Researcher: The binder covers a stretch of strand, the loops around it and a few helical residues on a BPL/LPL catalytic domain-containing protein from land plants.

The target sequence is: MAQTRSIGLPLMRVVRLEGAPILQQLHLEEKLLRTSSDNWCVVNDGTKDPTIVMGVSGKPAELLELDLVLRDHVPVIKRFTGGGTVIVDSGTVFVTFICNKDAVPGLQPYPRPIMSWSSLVYNEVFQGTRNFNLRENDYVFGNLKFGGNAQSITKNRWVHHTSFLWDFEEKNMSYLKHPAKAPDYRQARSHLEFICRMKDYIPRSIFIDKTIRALSSHFTVSPTTLEEAPTDPHFEPSTKLLTTQDLETAASSSSP

The starting minibinder, 63 residues long, is: MGRVTRKFIELYKLSEEFDGYYIVFHRDTDAHEVQQDINVPVSDENRKKVKKKLAKINKKYPN

The predicted pose of the binder on its target:
Amino acid sequence: MAQTRSIGLPLMRVVRLEGAPILQQLHLEEKLLRTSSDNWCVVNDGTKDPTIVMGVSGKPAELLELDLVLRDHVPVIKRFTGGGTVIVDSGTVFVTFICNKDAVPGLQPYPRPIMSWSSLVYNEVFQGTRNFNLRENDYVFGNLKFGGNAQSITKNRWVHHTSFLWDFEEKNMSYLKHPAKAPDYRQARSHLEFICRMKDYIPRSIFIDKTIRALSSHFTVSPTTLEEAPTDPHFEPSTKLLTTQDLETAASSSSP
Amino acid sequence: MGRVTRKFIELYKLSEEFDGYYIVFHRDTDAHEVQQDINVPVSDENRKKVKKKLAKINKKYPN
Repeated sequence: MAQTRSIGLPLMRVVRLEGAPILQQLHLEEKLLRTSSDNWCVVNDGTKDPTIVMGVSGKPAELLELDLVLRDHVPVIKRFTGGGTVIVDSGTVFVTFICNKDAVPGLQPYPRPIMSWSSLVYNEVFQGTRNFNLRENDYVFGNLKFGGNAQSITKNRWVHHTSFLWDFEEKNMSYLKHPAKAPDYRQARSHLEFICRMKDYIPRSIFIDKTIRALSSHFTVSPTTLEEAPTDPHFEPSTKLLTTQDLETAASSSSP
Repeated sequence: MGRVTRKFIELYKLSEEFDGYYIVFHRDTDAHEVQQDINVPVSDENRKKVKKKLAKINKKYPN
């Protein structure tokens, strides 16, 4: 007989940000990953201005329509995690897990096991939405993707962070070049035929509240303010905002 | 166990042996990348050892 206990579950600190700039969020996440030994969840309820976020080794000329990005002064961030390129805005909901490798019993600290474990959390969130599933490591309703994720894994700790498409502005997709590779379940659909908006499935505040509640099945959840999060004046983030010169240099080097 | 998972396990063992390295997974290309944490000092000798081990792993598991 299974016993429901909060006693003995590892602590997880939860920080709720309410529209913080995505650069501030990513700097916090990187600092928590590198300098803390606690388990964390960071939730950010949007970011006000459209911002491009590339993976750690992303090349702007290969991934971005640089003429448009430069014309419209769209900020471009190179983050500390891998994966593809997204554009985020006030319609994006961010959820990040930062854990010790042994925080979840039996979980191997590998990309696919971490992704599978995360789907257990979101299965609980989307109870009553029969279409929620995991397809090739994408969160989907049916065949429609609603979030992108990325991971970094050290010997002791891992991060899994997700940008959920609560809503999005279609025009912002024009700043991104087509990815060279698409998942098989996309099946030649156009970008807009491939994604959906979470607002059609669950209220925004309910999604955030249920996500935090679902974590209580795995952790003793401790709400923590940003001010209570550790500071380390010597920490140097690798996440950076690219300068206009960085983007201009990238555009010139890739010109025919 | 697939090739992508076997490669990750080899890289993870590398990160356990040498402080200051971590692994990112690029799901868009199924590539793994080993990054150095700028906040952790790494000796020139260890950089060379890591470079050699990475070369062997990448030959065994090409992207």

How do they meet?

Modeller: Every structure and binding effect here comes from computational prediction, with nothing measured. The binder's first helix lies against the target's Pro109 to Pro111 segment, and its first strand runs beside target Ile153. Its second strand and the following loop reach target Val56, Ser57 and Glu236.

Researcher: With that design as the incumbent, the first round makes p.Phe8Leu in the helix. What happens?

Modeller: Predicted affinity falls sharply. Binder Phe8 nestles against target Tyr110, Pro111 and Ile153, whereas the leucine variant cannot be placed reliably. Leucine is also hydrophobic, but probably lacks the breadth to span this patch.

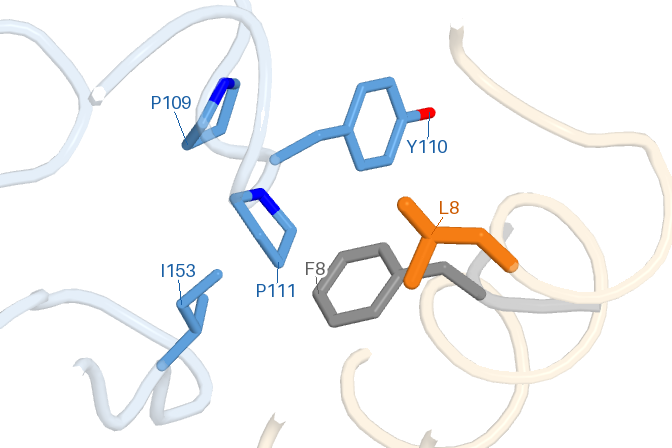
The p.Phe8Leu site by target Tyr110, Pro111 and Ile153, with the old side chain gray, the new one orange and target residues blue. Only one of the repeated predictions is pictured each time, with dashes for its possible hydrogen bonds; only those that persist from model to model count as bonds in the text.

Researcher: And p.Ile23Phe, in the first strand?

Modeller: It brings a large fall in predicted affinity. Binder Ile23 shares a backbone hydrogen bond with target Ile153, and with phenylalanine no dependable arrangement emerges. The bulkier ring may keep the strands from pairing.

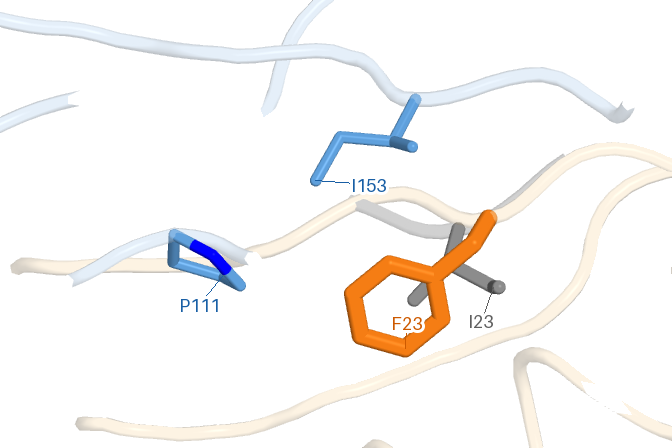
The p.Ile23Phe site with target Pro111 and Ile153.

Researcher: What about p.Ser15Ile in the helix, together with p.Arg27Thr in the loop after the first strand?

Modeller: Predicted affinity rises greatly, and both changes enter the incumbent. Binder Ser15 only grazes target Lys155, while isoleucine rests against Thr154 and Lys155. Binder Arg27 forms a salt bridge with target Asp138 but sits near the likewise positive Lys145. Threonine gives up that charge, stays against target Asn137, and hydrogen-bonds to it and to the backbone of Asn149.

Nearby, binder Asp30 gains a salt bridge to target Arg112 and a hydrogen bond to Asn137, though binder Val24 loses some packing. Better helix packing and a better-fitting loop could both help, and their effects cannot be separated.

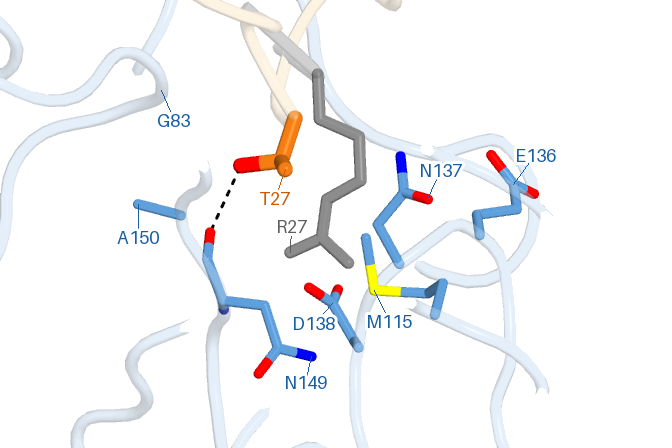
The p.Arg27Thr site with target Asn137, Asp138 and Asn149.

Researcher: How does p.Phe25Gln fare in the first strand?

Modeller: Predicted affinity falls steeply. Binder Phe25 lies against target Pro111, and the glutamine variant has no trustworthy placement. Aromatic rings pack well on proline, which a flexible polar side chain probably cannot match.

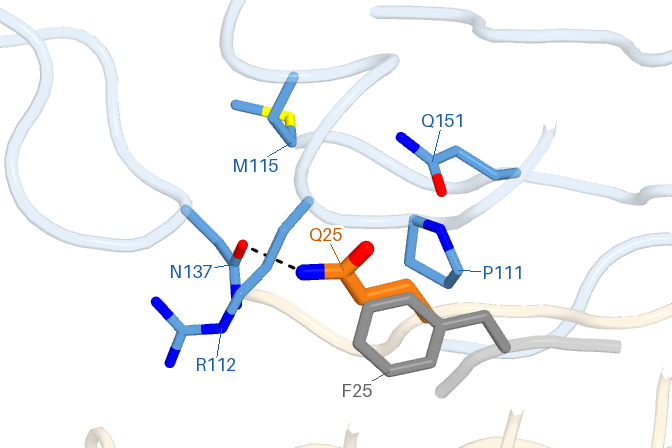
The p.Phe25Gln site with target Pro111, Met115 and Gln151.

Researcher: The next round makes p.Tyr22Phe, on the same strand.

Modeller: Predicted affinity is about the same, so the incumbent keeps tyrosine. Either ring lies against target Arg34 and Thr154, suggesting that the hydroxyl adds little in this particular design.

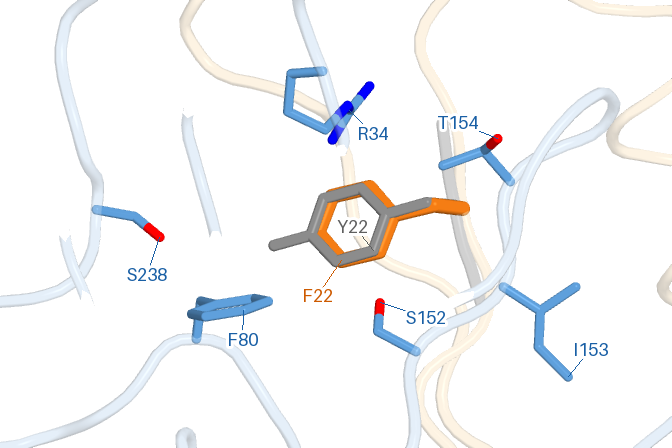
The p.Tyr22Phe site with target Arg34 and Thr154.

Researcher: What follows from p.Thr27Met?

Modeller: A large fall in predicted affinity. Binder Thr27 fits against target Asn137 and Asn149, while methionine leaves the binder's position uncertain. Like the earlier arginine, methionine is long, so this site may prefer a compact polar residue.

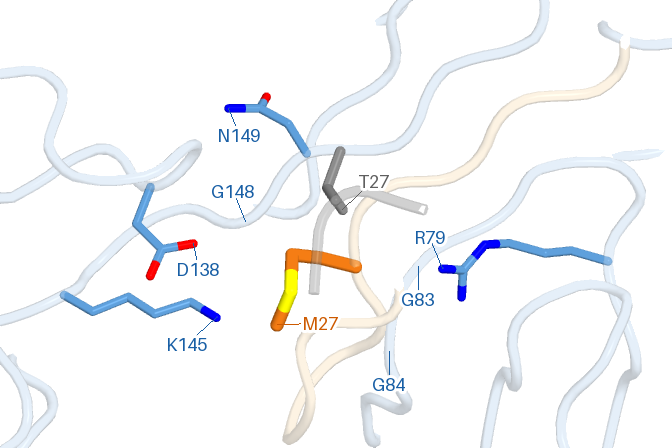
The p.Thr27Met variant laid onto the earlier design's pose, near target Asp138, Lys145 and Asn149.

Researcher: And p.Asp28Asn in that loop, with p.Gln35His in the second strand?

Modeller: Predicted affinity holds roughly steady, and neither is kept. Aspartate and asparagine both sit against target Gly83 and Gly84. Histidine meets target Val56 more fully than glutamine does, while binder Ile38 loses contact with target Ser238. These differences may be minor or may cancel.

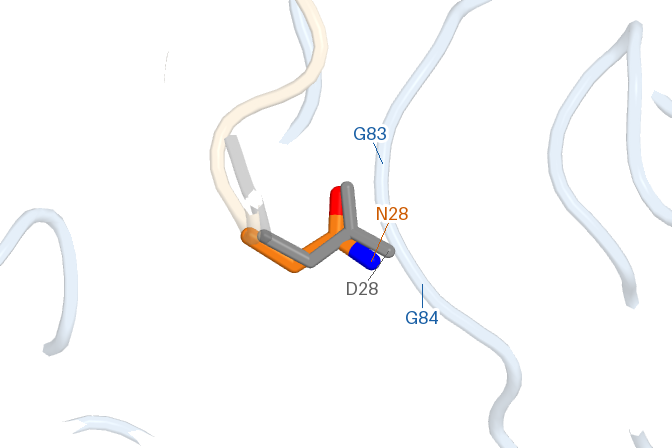
The p.Asp28Asn site with target Gly83 and Gly84.

Researcher: What about p.Glu33Phe in the second strand and p.Ile38Val in the loop beyond?

Modeller: Together they make predicted affinity fall heavily. Phenylalanine cannot form the hydrogen bond that binder Glu33 makes with target Ser57. Binder Ile38 leans on target Glu236 and Ser238, whereas the shorter valine scarcely reaches Glu236. Either loss could be responsible.

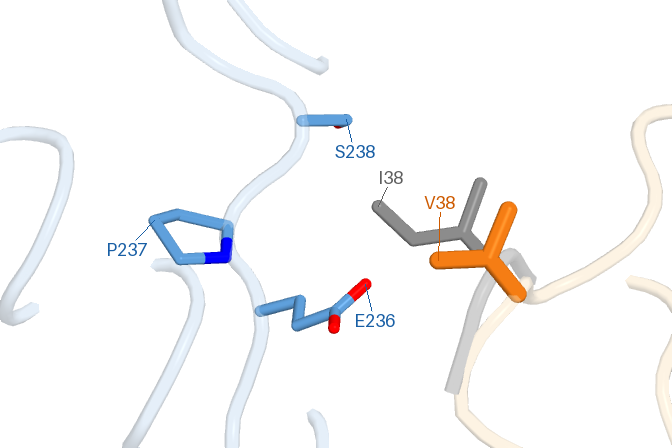
The p.Ile38Val site with target Glu236, Pro237 and Ser238.

Researcher: This round pairs p.Phe8Trp with p.Phe25Tyr. What is the result?

Modeller: Predicted affinity falls. Tryptophan keeps target Pro111 and Ile153 but loses Tyr110. The new tyrosine stays on target Pro111 and hydrogen-bonds to Asn137, which loses its bond to binder Asp30. Binder Glu16 gains a salt bridge to target Lys101, yet the pair is a net loss. One or both larger rings may fit less well.

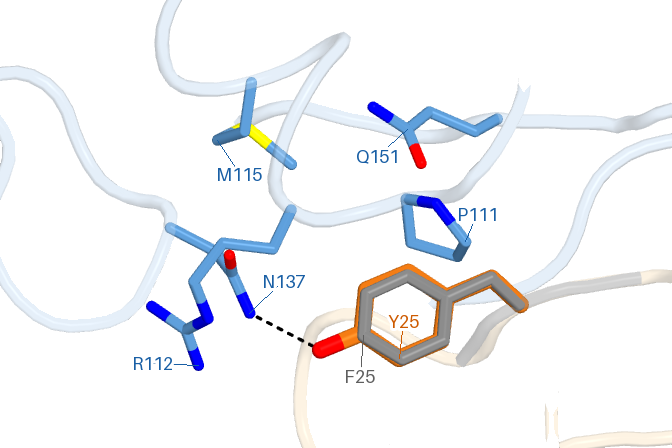
The p.Phe25Tyr site with target Pro111 and Asn137.

Researcher: What does p.Gly2Asp do, near the binder's amino terminus?

Modeller: Predicted affinity rises, and this variant becomes the incumbent. Glycine makes no lasting contact, whereas aspartate lies against target Arg112 and forms a salt bridge. That arginine also pairs with binder Asp30, so the gain plausibly comes from further complementing its positive charge.

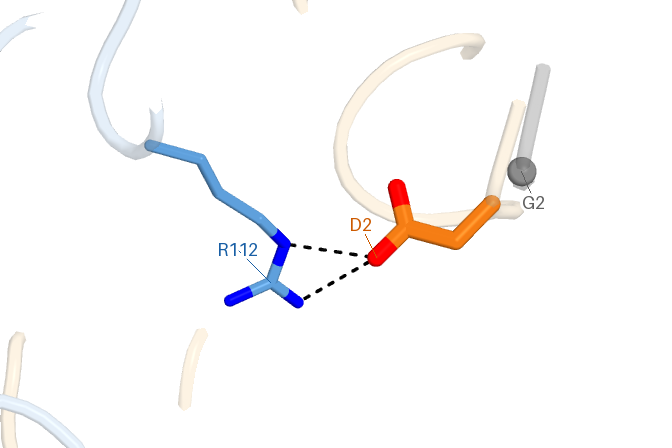
The p.Gly2Asp site with target Arg112.

Researcher: And p.Phe25Ile?

Modeller: Predicted affinity falls a long way. In this incumbent, binder Phe25 contacts target Pro111 and Gln151, with a backbone hydrogen bond to the latter. Isoleucine only brushes target Gly82, Gly83 and Gln151, and neighbouring binder His26 and Thr27 lose packing. Taken with the glutamine result, this suggests that the ring's shape matters beyond its hydrophobicity.

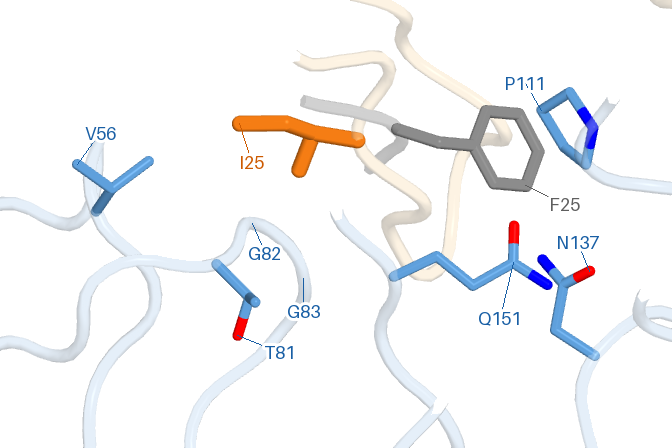
The p.Phe25Ile site with target Gly82, Gly83, Pro111 and Gln151.

Researcher: Back on the helix, how does p.Tyr12Leu do?

Modeller: There is a steep fall in predicted affinity. Binder Tyr12 touches target Pro109 and Lys155 and hydrogen-bonds to the Lys155 backbone. Leucine meets target Tyr110 instead, the binder shifts, and its Asp19 loses a salt bridge to target Lys155. Tyrosine's reach and hydroxyl probably help position the helix.

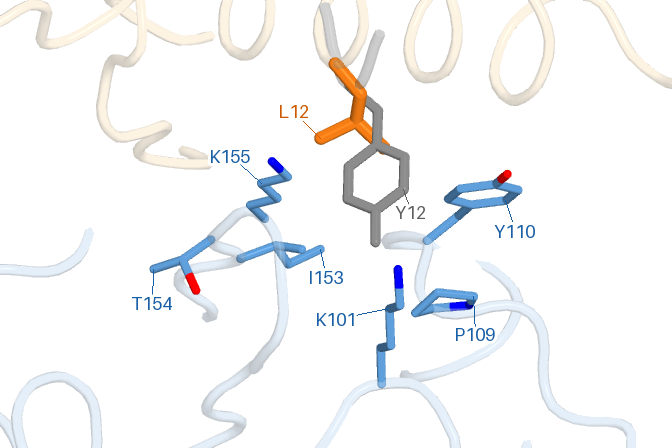
The p.Tyr12Leu site with target Pro109, Tyr110 and Lys155.

Researcher: What of p.Asp2Glu combined with p.Ile9Val in the helix?

Modeller: Predicted affinity falls. Glutamate keeps the charge but loses the salt bridge to target Arg112, and binder Val4 also loses contact there. Valine at binder position 9 still meets target Tyr110, as isoleucine does. The lost bridge is a plausible cause, but the smaller helix residue may contribute.

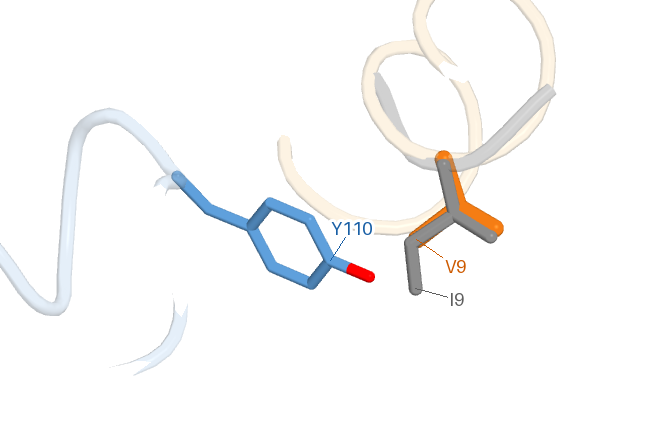
The p.Ile9Val site with target Tyr110.

Researcher: Now p.Tyr22Phe returns, on the incumbent carrying Asp2. What happens?

Modeller: This time predicted affinity falls sharply. Both rings still contact target Arg34 and Thr154, so the contacts do not explain it. A change that looks neutral in one design need not be neutral in a close relative.

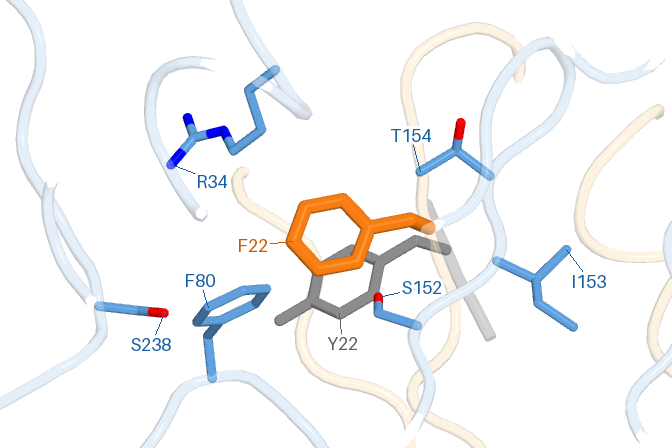
The p.Tyr22Phe site with target Arg34, Phe80 and Thr154.

Researcher: And p.Gln35Tyr, in the second strand?

Modeller: Predicted affinity is essentially unchanged, and glutamine stays. Tyrosine settles against target Val56, which glutamine only skims. However, binder Phe25, Glu33 and Asp37 lose their polar links to target Gln151, Ser57 and Arg34, respectively, perhaps offsetting the added packing.

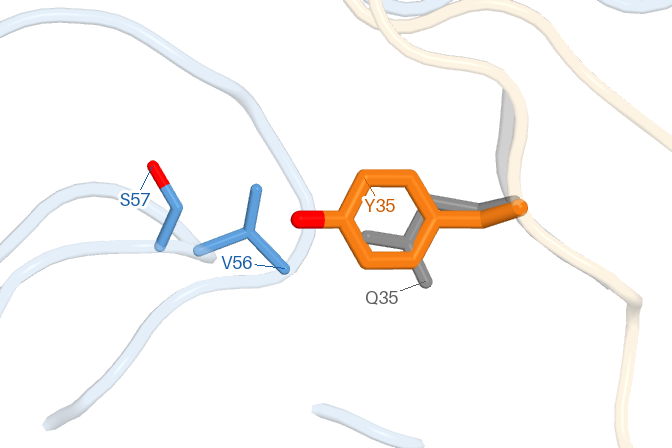
The p.Gln35Tyr site with target Val56 and Ser57.

Researcher: How about p.Asn39Tyr, in the following loop?

Modeller: The fall in predicted affinity is large. Binder Asn39 sits against target Phe235 and Glu236 and hydrogen-bonds to the Glu236 backbone. Tyrosine finds no stable partner, the binder moves, and its Ile23 loses the backbone bond to target Ile153. The small amide seems to secure this edge of the interface.

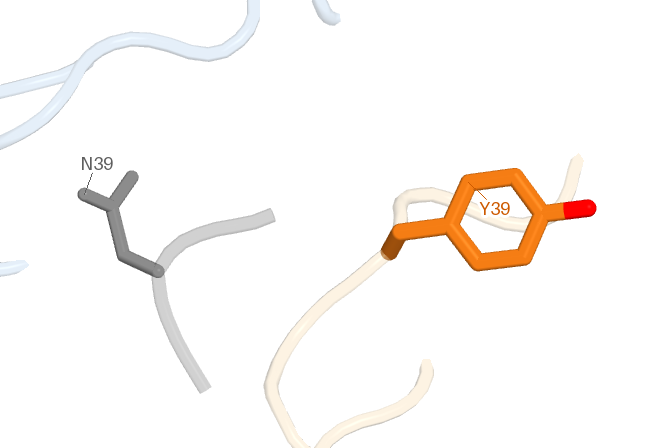
The p.Asn39Tyr site, with the old binder laid onto the new pose and no target residue close enough to draw.

Researcher: What comes of p.His26Asp in the first strand with p.Asp30Tyr in the second?

Modeller: Predicted affinity falls. Binder His26 rests on target Gly82 and hydrogen-bonds to the Gly83 backbone, while aspartate hardly reaches either. Tyrosine at binder position 30 gives up the salt bridge to target Arg112 and the hydrogen bond to Asn137. Both changes remove polar contacts, so neither can be singled out.

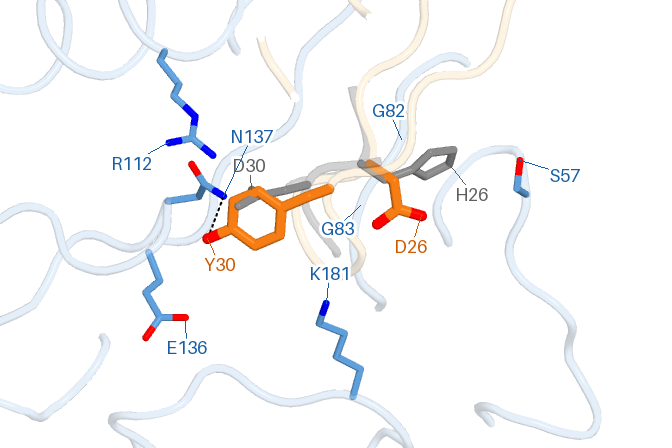
The p.His26Asp and p.Asp30Tyr sites with target Gly82, Gly83, Arg112 and Asn137.

Researcher: And p.Tyr12Gln?

Modeller: Predicted affinity falls greatly. Tyrosine spans target Pro109 and Lys155, but with glutamine no convincing complex emerges. Glutamine can hydrogen-bond and leucine can pack, yet neither substitutes, suggesting that the site favors a long, rigid side chain that does both.

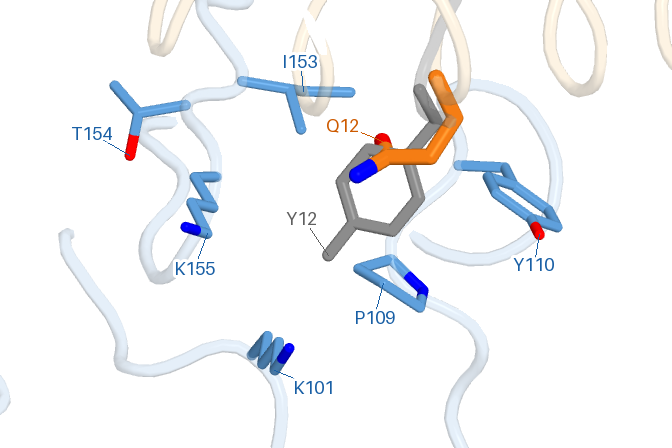
The p.Tyr12Gln site with target Pro109 and Lys155.

Researcher: Which design ranks highest overall?

Modeller: The one carrying p.Gly2Asp, p.Ser15Ile and p.Arg27Thr. Its predicted affinity is far above the start's, and its interface is modelled with confidence.

Its sequence is: MDRVTRKFIELYKLIEEFDGYYIVFHTDTDAHEVQQDINVPVSDENRKKVKKKLAKINKKYPN

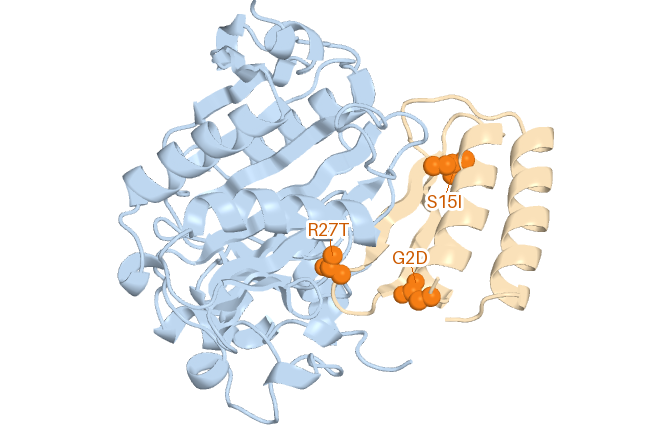
The whole final complex, with the target pale blue, the binder pale orange and side chains that differ from the start as orange spheres.

Researcher: What does this target want from a binder?

Modeller: The predictions favor an aromatic centre: binder Phe8 and Phe25 around target Pro111, and binder Tyr12 reaching the backbone of target Lys155. Beside these, they favor Ile23 in a binder strand paired with the target's, and tyrosine is the safer choice at binder position 22.

Around that centre, they favor hydrophobic Ile15 together with compact, polar Thr27 on the binder, plus its Asp2 facing target Arg112 and its Asn39 against target Glu236. Binder His26, Asp30, Glu33 and Ile38 look worth keeping, though that evidence comes from paired changes. Binder positions 28 and 35 appear more tolerant.

They disfavor replacing the central rings with aliphatic or flexible polar side chains, and putting bulkier residues at binder positions 23, 27 or 39. A new contact is best judged alongside whatever is lost elsewhere.